Designing a minibinder against TabA

This site on TabA, a toxin-antitoxin biofilm protein from Verrucomicrobiota, mixes hydrophobic side chains with charged groups and exposed backbone. A binder has to cover the greasy surface while leaving the polar groups either in water or paired with a suitable partner.

The target sequence is: MAYAAEMLRPGSAAQSRIGLVGLGQTERIELAAGAFALDQAYEPKQRPDGFFESHRRYIDVQVIVAGEELMEVEDISRLTVALPYNPERDFIKYADTAVASVLRMRTGDVAIFYPEDGHMPSLYWRGSGLVRKTVVKVPVA

The starting minibinder has 63 residues: MREVFRVFVPAPRAPEARVERIVRFWLRLRAALDADTVRLLRRRTIRSGGRPVSVFTFEREER

Every structure and binding outcome here comes from computation, and none from measurement.

In the starting model, the binder's first strand pairs with the backbone of target Val110 and Ile112, while a helix and loops cover the surface nearby. Each round mutates the reference, meaning the best binder so far, and is judged against it.

What does p.Ala11Asn do in the loop after the first strand? The modelled interface improves, and this variant becomes the reference. Alanine has no stable partner, whereas asparagine rests against target Tyr114. The binder also shifts, bringing its Ala14 onto target Tyr114 and its Phe25 onto target Val138, so the benefit may extend beyond the new side chain.

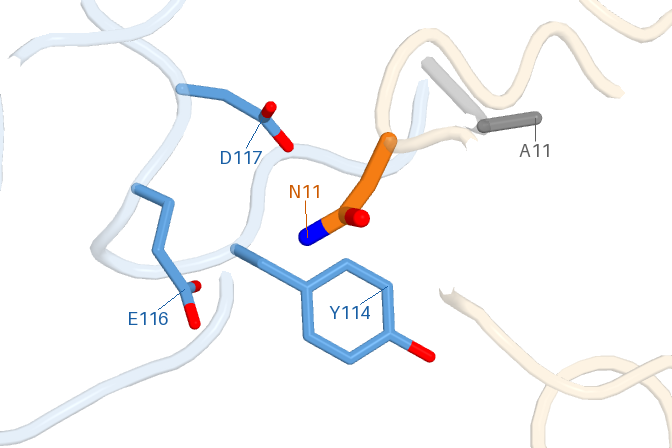
The site of p.Ala11Asn, with the old side chain in gray, the new one in orange, and target Tyr114, Glu116 and Asp117 in blue. The close-ups each come from a single predicted structure, whose polar contacts are dashed; some don't hold up in repeat predictions, and the text doesn't count them.

How does p.Leu29Glu + p.Ala31Ser fare around the end of the helix? The pair is predicted to be beneficial and is carried forward. Glutamate keeps leucine's contact with target Ala32, hydrogen bonds to its backbone and reaches target Leu31. Serine only grazes target Tyr3, against which alanine packs. Binder Arg30 also gains a hydrogen bond to target Thr134. The added bonds may help, but neither mutation can be credited alone.

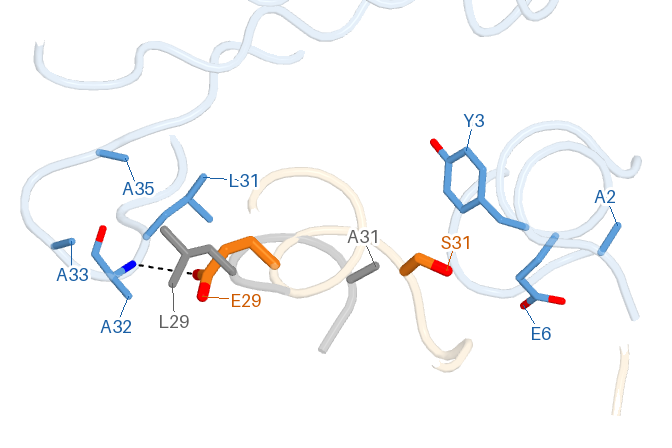
The p.Leu29Glu + p.Ala31Ser pair with target Tyr3, Glu6, Leu31 and Ala32.

What follows from p.Arg6Asn in the first strand? Predicted binding is about the same, and the reference stands. Asparagine keeps the backbone bond to target Val110 but gives up the salt bridge to target Asp109. It also removes a positive charge near target Arg106, so lost attraction and relieved repulsion may cancel.

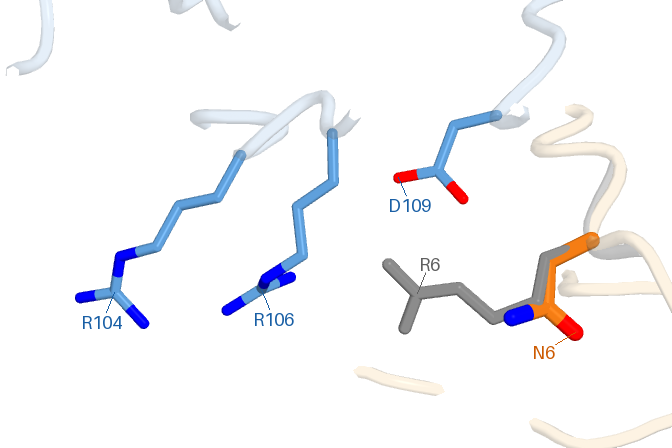
Target Arg104, Arg106 and Asp109 around p.Arg6Asn.

What happens with p.Val19Phe + p.Ala32Arg, in the helix and the following loop? The modelled interface deteriorates, and both are dropped. Phenylalanine turns a glancing contact with target Ile112 into closer packing, while arginine replaces a faint touch on target Glu6 with no lasting contact. Binder Arg30 and Ser48 lose hydrogen bonds to the target, which may outweigh the gain, though either mutation could be responsible.

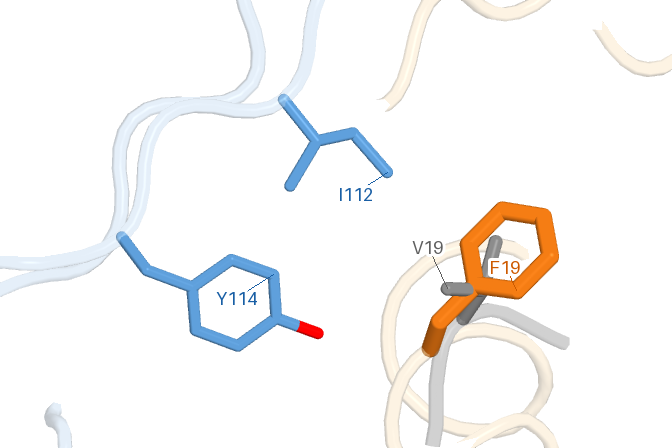
The p.Val19Phe mutation beside target Ile112 and Tyr114.

How does the loop before the third strand respond to p.Arg51Trp? Predicted binding is much weaker, so arginine stays. Tryptophan lies against target Asp75 and Arg78 and keeps the backbone bond to target Ser101, but cannot form arginine's salt bridges to target Asp75 and Asp117. Binder Ser48 also loses its backbone pairing with target Val102, suggesting that the bulky ring disturbs the loop.

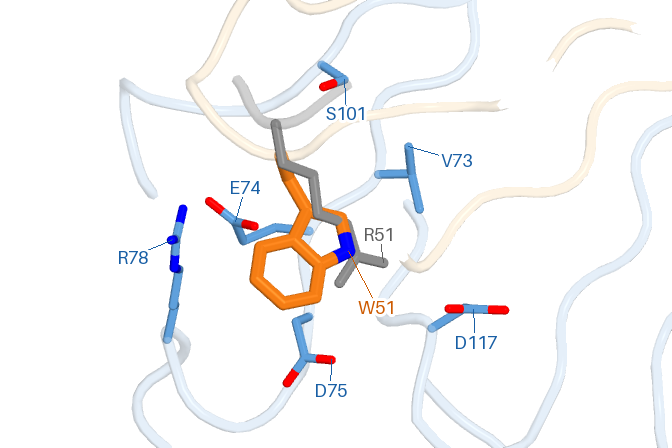
A view of p.Arg51Trp with target Asp75, Arg78, Ser101 and Asp117.

What is the effect of p.Pro10Val, just past the first strand? It is predicted to be strongly deleterious and is set aside. Valine meets target Val73 and Phe113, as proline does, and adds target Asp117. However, the binder shifts, and its Asn11 and Ala14 leave target Tyr114. Proline's ring restricts the backbone and probably holds this loop in a useful shape.

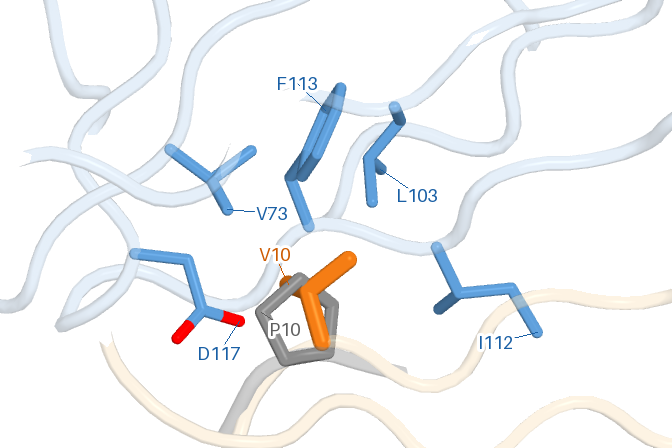
Target Val73, Phe113 and Asp117 around p.Pro10Val.

What does p.Asn11Leu do next door? The modelled interface deteriorates sharply, and asparagine is kept. In the current reference, asparagine both touches target Tyr114 and hydrogen bonds to target Glu116. Leucine holds neither contact, and the binder moves. A hydrocarbon side chain cannot donate a hydrogen bond, which may make it a poor neighbour for this carboxylate.

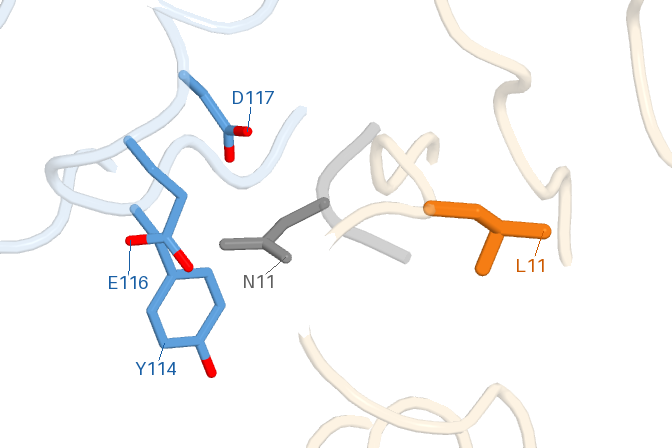
The p.Asn11Leu mutation with target Tyr114, Glu116 and Asp117.

How does p.Arg51Lys compare with the reference? It is predicted to be neutral and is not adopted. Lysine retains the backbone bond to target Ser101 but loses the salt bridges to target Asp75 and Asp117. Those bridges therefore seem dispensable, and tryptophan's penalty more likely reflects its shape or its lack of positive charge near these acids.

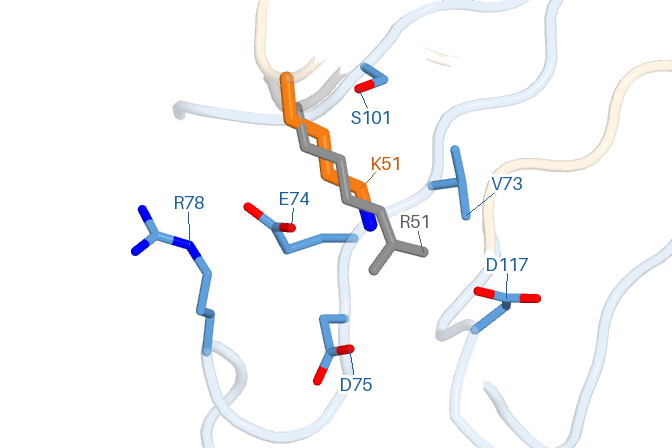
Target Asp75, Ser101 and Asp117 around p.Arg51Lys.

What comes of p.Glu3Ile, early in the first strand? Predicted binding is weaker, so glutamate remains. Glutamate only brushes target Ala5, and isoleucine is just as lightly engaged with target Arg9. These contacts do not explain the decline.

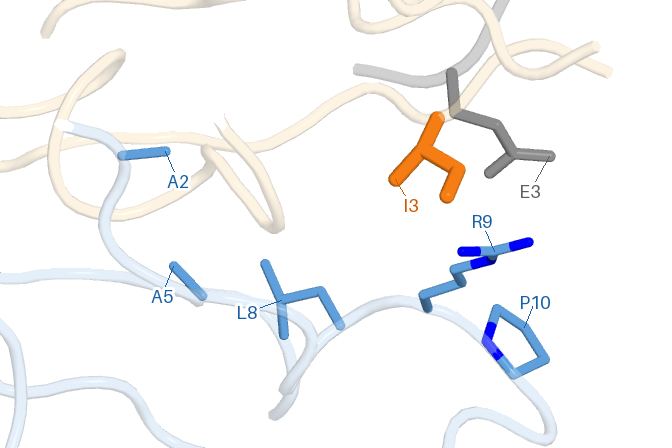
A view of p.Glu3Ile with target Ala5, Leu8 and Arg9.

Where does p.Asn11Ser leave the design? The modelled interface holds roughly level, and the reference is unchanged. Serine preserves the contact with target Tyr114 and the hydrogen bond to target Glu116, against which it also packs. Taken with alanine and leucine, this suggests that the position suits a compact hydrogen bond donor.

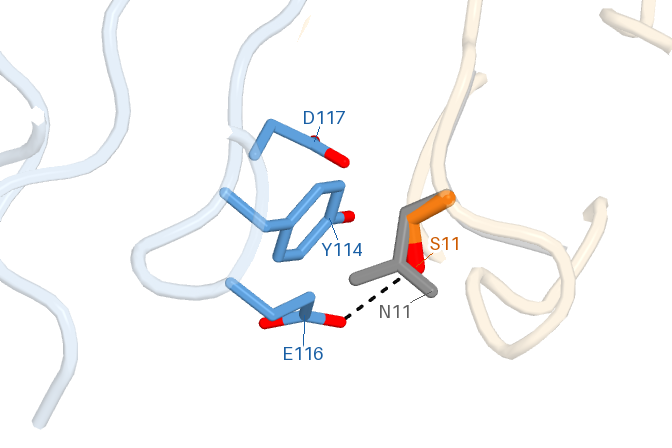
The p.Asn11Ser mutation beside target Tyr114 and Glu116.

How does the same loop take p.Pro10Ala? Predicted binding is far weaker, and proline stays. Alanine still reaches target Val73 but no longer target Phe113. In the helix, binder Ile22 and Phe25 lose target Ile59 and Ala32, respectively. As with valine, a freer loop backbone may unsettle contacts some distance away.

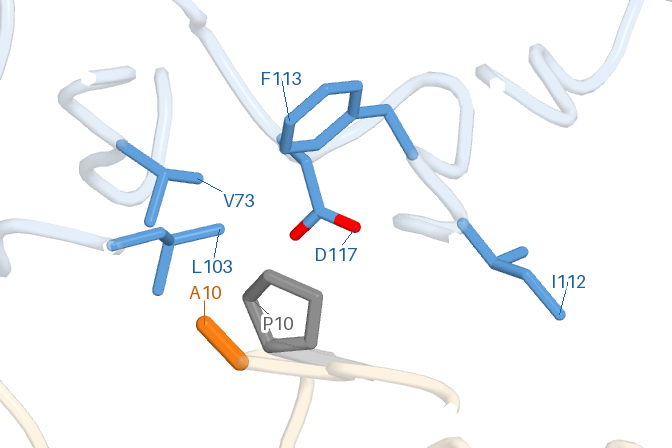
Target Val73 and Phe113 around p.Pro10Ala.

What does p.Phe8Leu do in the paired strand? It is predicted to be deleterious and is discarded. Leucine maintains the backbone bonds to target Val110 and Ile112 and the packing with target Leu103 and Met105, but loses target Asp109 and Ala111. The broad aromatic ring appears to cover this patch more fully than a smaller hydrophobic group.

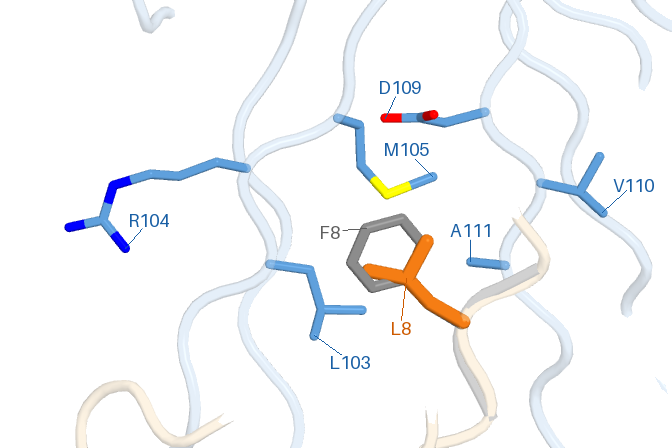
A view of p.Phe8Leu with target Leu103, Met105, Asp109 and Ala111.

What results from p.Ile22Trp + p.Ser48Phe, in the helix and the loop before the third strand? The modelled interface deteriorates greatly, and neither is kept. Tryptophan stays on target Ile112 but trades target Ile59 for Met1. Phenylalanine still pairs with target Val102 but lacks serine's hydrogen bond to target Arg104. The binder shifts, and its Phe25 leaves target Ala32, Ala35 and Val138. Added bulk is a plausible cause, although this round cannot separate the mutations.

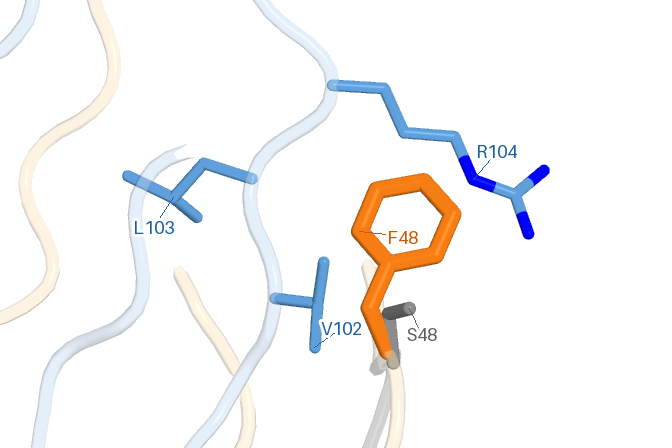
The p.Ser48Phe mutation with target Val102, Leu103 and Arg104.

How does p.Pro10Ile fare? Predicted binding is much weaker, leaving the reference in place. Isoleucine keeps target Val73 and Phe113 and adds target Asp117, yet binder Asn11 loses target Tyr114 and binder Arg30 loses its bond to target Thr134. Since small and branched replacements all do poorly, proline's backbone geometry seems to matter more than side chain size.

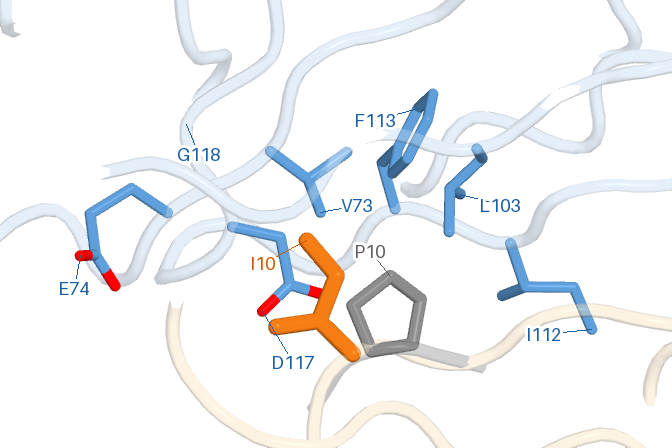
Target Val73, Phe113 and Asp117 around p.Pro10Ile.

What is the consequence of p.Val7Leu in the first strand? The mutation is predicted to be highly deleterious, so valine is retained. Both side chains contact target Val110 and Ile112, but with leucine the binder repositions. Its Ile22 leaves target Ile59, and its Phe25 leaves target Ala32 and Ala35. Valine is short and favors strands, and it may let strand and helix settle on the target together.

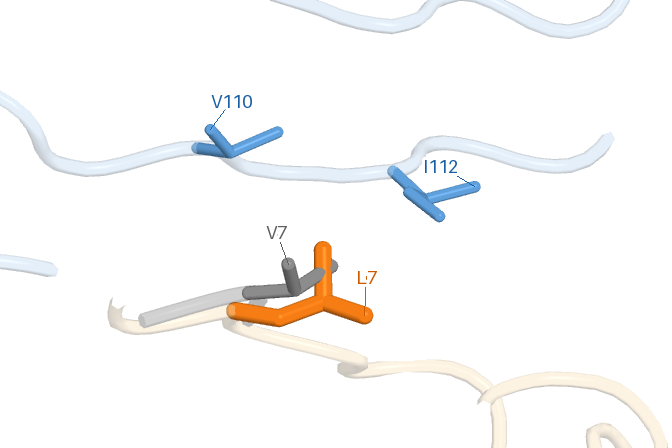
A view of p.Val7Leu with target Val110 and Ile112.

What does p.Arg60Trp do in the third strand? Predicted binding hardly changes, and the reference stands. Arginine lies against target Ala2 and Tyr3, while tryptophan keeps only the tyrosine. Binder Trp26 picks up target Met7 and Val61, with no evident net benefit.

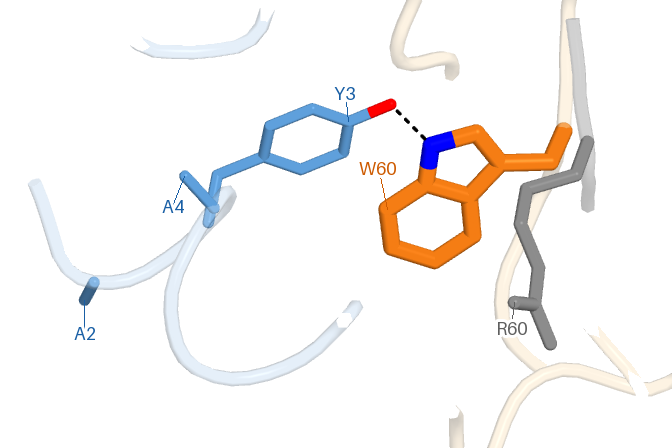
Target Ala2, Tyr3 and Ala4 around p.Arg60Trp.

How does p.Arg60Ala compare at the same position? Predicted binding is stronger, and this variant becomes the reference. Alanine gives up the contacts with target Ala2 and Tyr3 and forms no persistent new ones, so added packing cannot explain the gain. One possibility is that a large side chain, whether arginine or tryptophan, crowds the target's amino terminus.

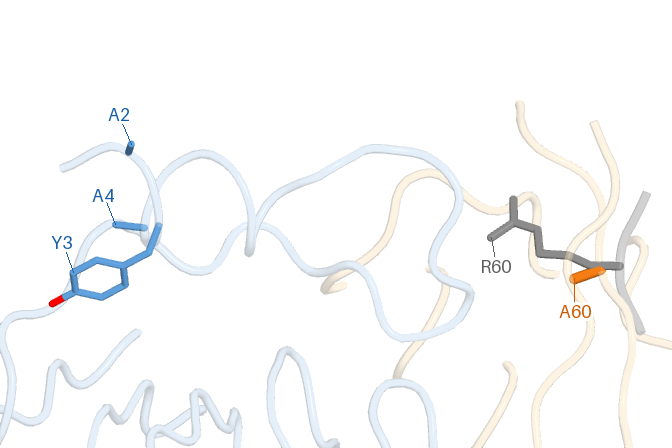
Target Ala2, Tyr3 and Ala4 around p.Arg60Ala.

What follows from p.Val4Trp in the first strand? It is predicted to be neutral and is not carried forward. Valine has no regular partner on the target, whereas tryptophan reaches target Ala2. This extra contact at the end of the target chain apparently adds little.

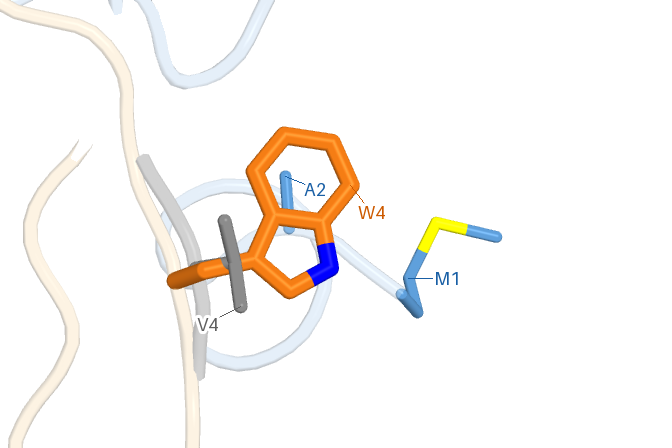
The p.Val4Trp mutation beside target Met1 and Ala2.

How does the helix respond to p.Trp26Leu? The modelled interface is about as good as before, and tryptophan stays. Leucine keeps target Val63 and Val110, loses target Val61 and gains target Tyr3. Binder Ile22 now reaches target Val61, which may compensate for the smaller side chain.

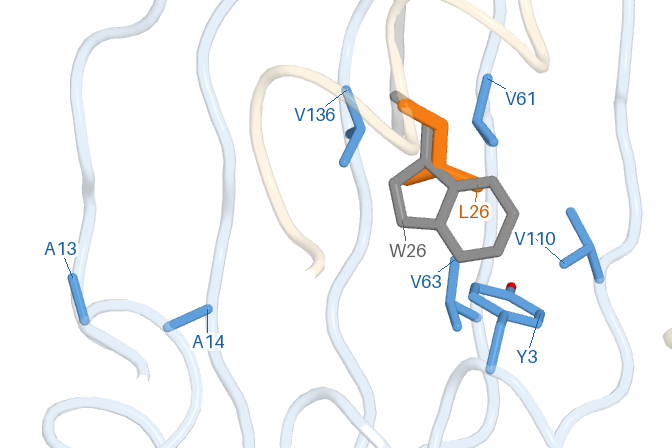
A view of p.Trp26Leu with target Tyr3, Val61, Val63 and Val110.

The best design in the series carries p.Ala11Asn + p.Leu29Glu + p.Ala31Ser + p.Arg60Ala. Its interface is modelled with confidence, and its predicted binding is far stronger than that of the start.

Its sequence is: MREVFRVFVPNPRAPEARVERIVRFWLRERSALDADTVRLLRRRTIRSGGRPVSVFTFEAEER

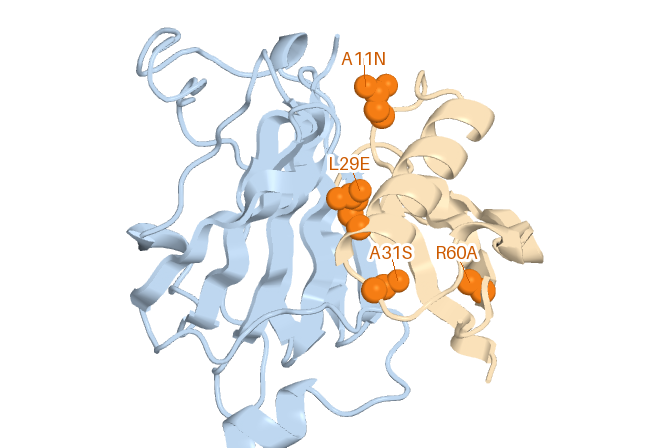
The whole final complex, with the target in pale blue, the binder in pale orange and the side chains that differ from the start as orange spheres.

The predictions favor a binder built around a strand that pairs with target Val110 and Ile112. That strand does best with a compact valine at position 7 and an aromatic ring at position 8, spanning target Leu103, Met105 and Ala111. The following loop calls for proline at position 10, against target Val73 and Phe113, and a small donor such as asparagine or serine at position 11, beside target Tyr114 and Glu116.

On the helix, binder Ile22, Phe25 and Trp26 cover hydrophobic surface, with leucine an acceptable alternative at position 26. Binder Glu29 and Ser31 are favored as a pair, and binder Arg30 meets target Asp39 and Thr134. In the later loop, binder Ser48 bonds to target Val102 and Arg104, while binder position 51 suits a flexible, positive side chain, either arginine or lysine. Alanine is preferred at binder position 60.

The models argue against replacing binder Pro10, against leucine at binder positions 7, 8 or 11, and against isoleucine at 3 or tryptophan at 51. The bulkier pairs tried at binder positions 19 and 32, and at 22 and 48, are also disfavored. Several poorer variants keep or add local contacts while losing others elsewhere, so the predictions favor side chains that let the strand, helix and loops all stay seated together.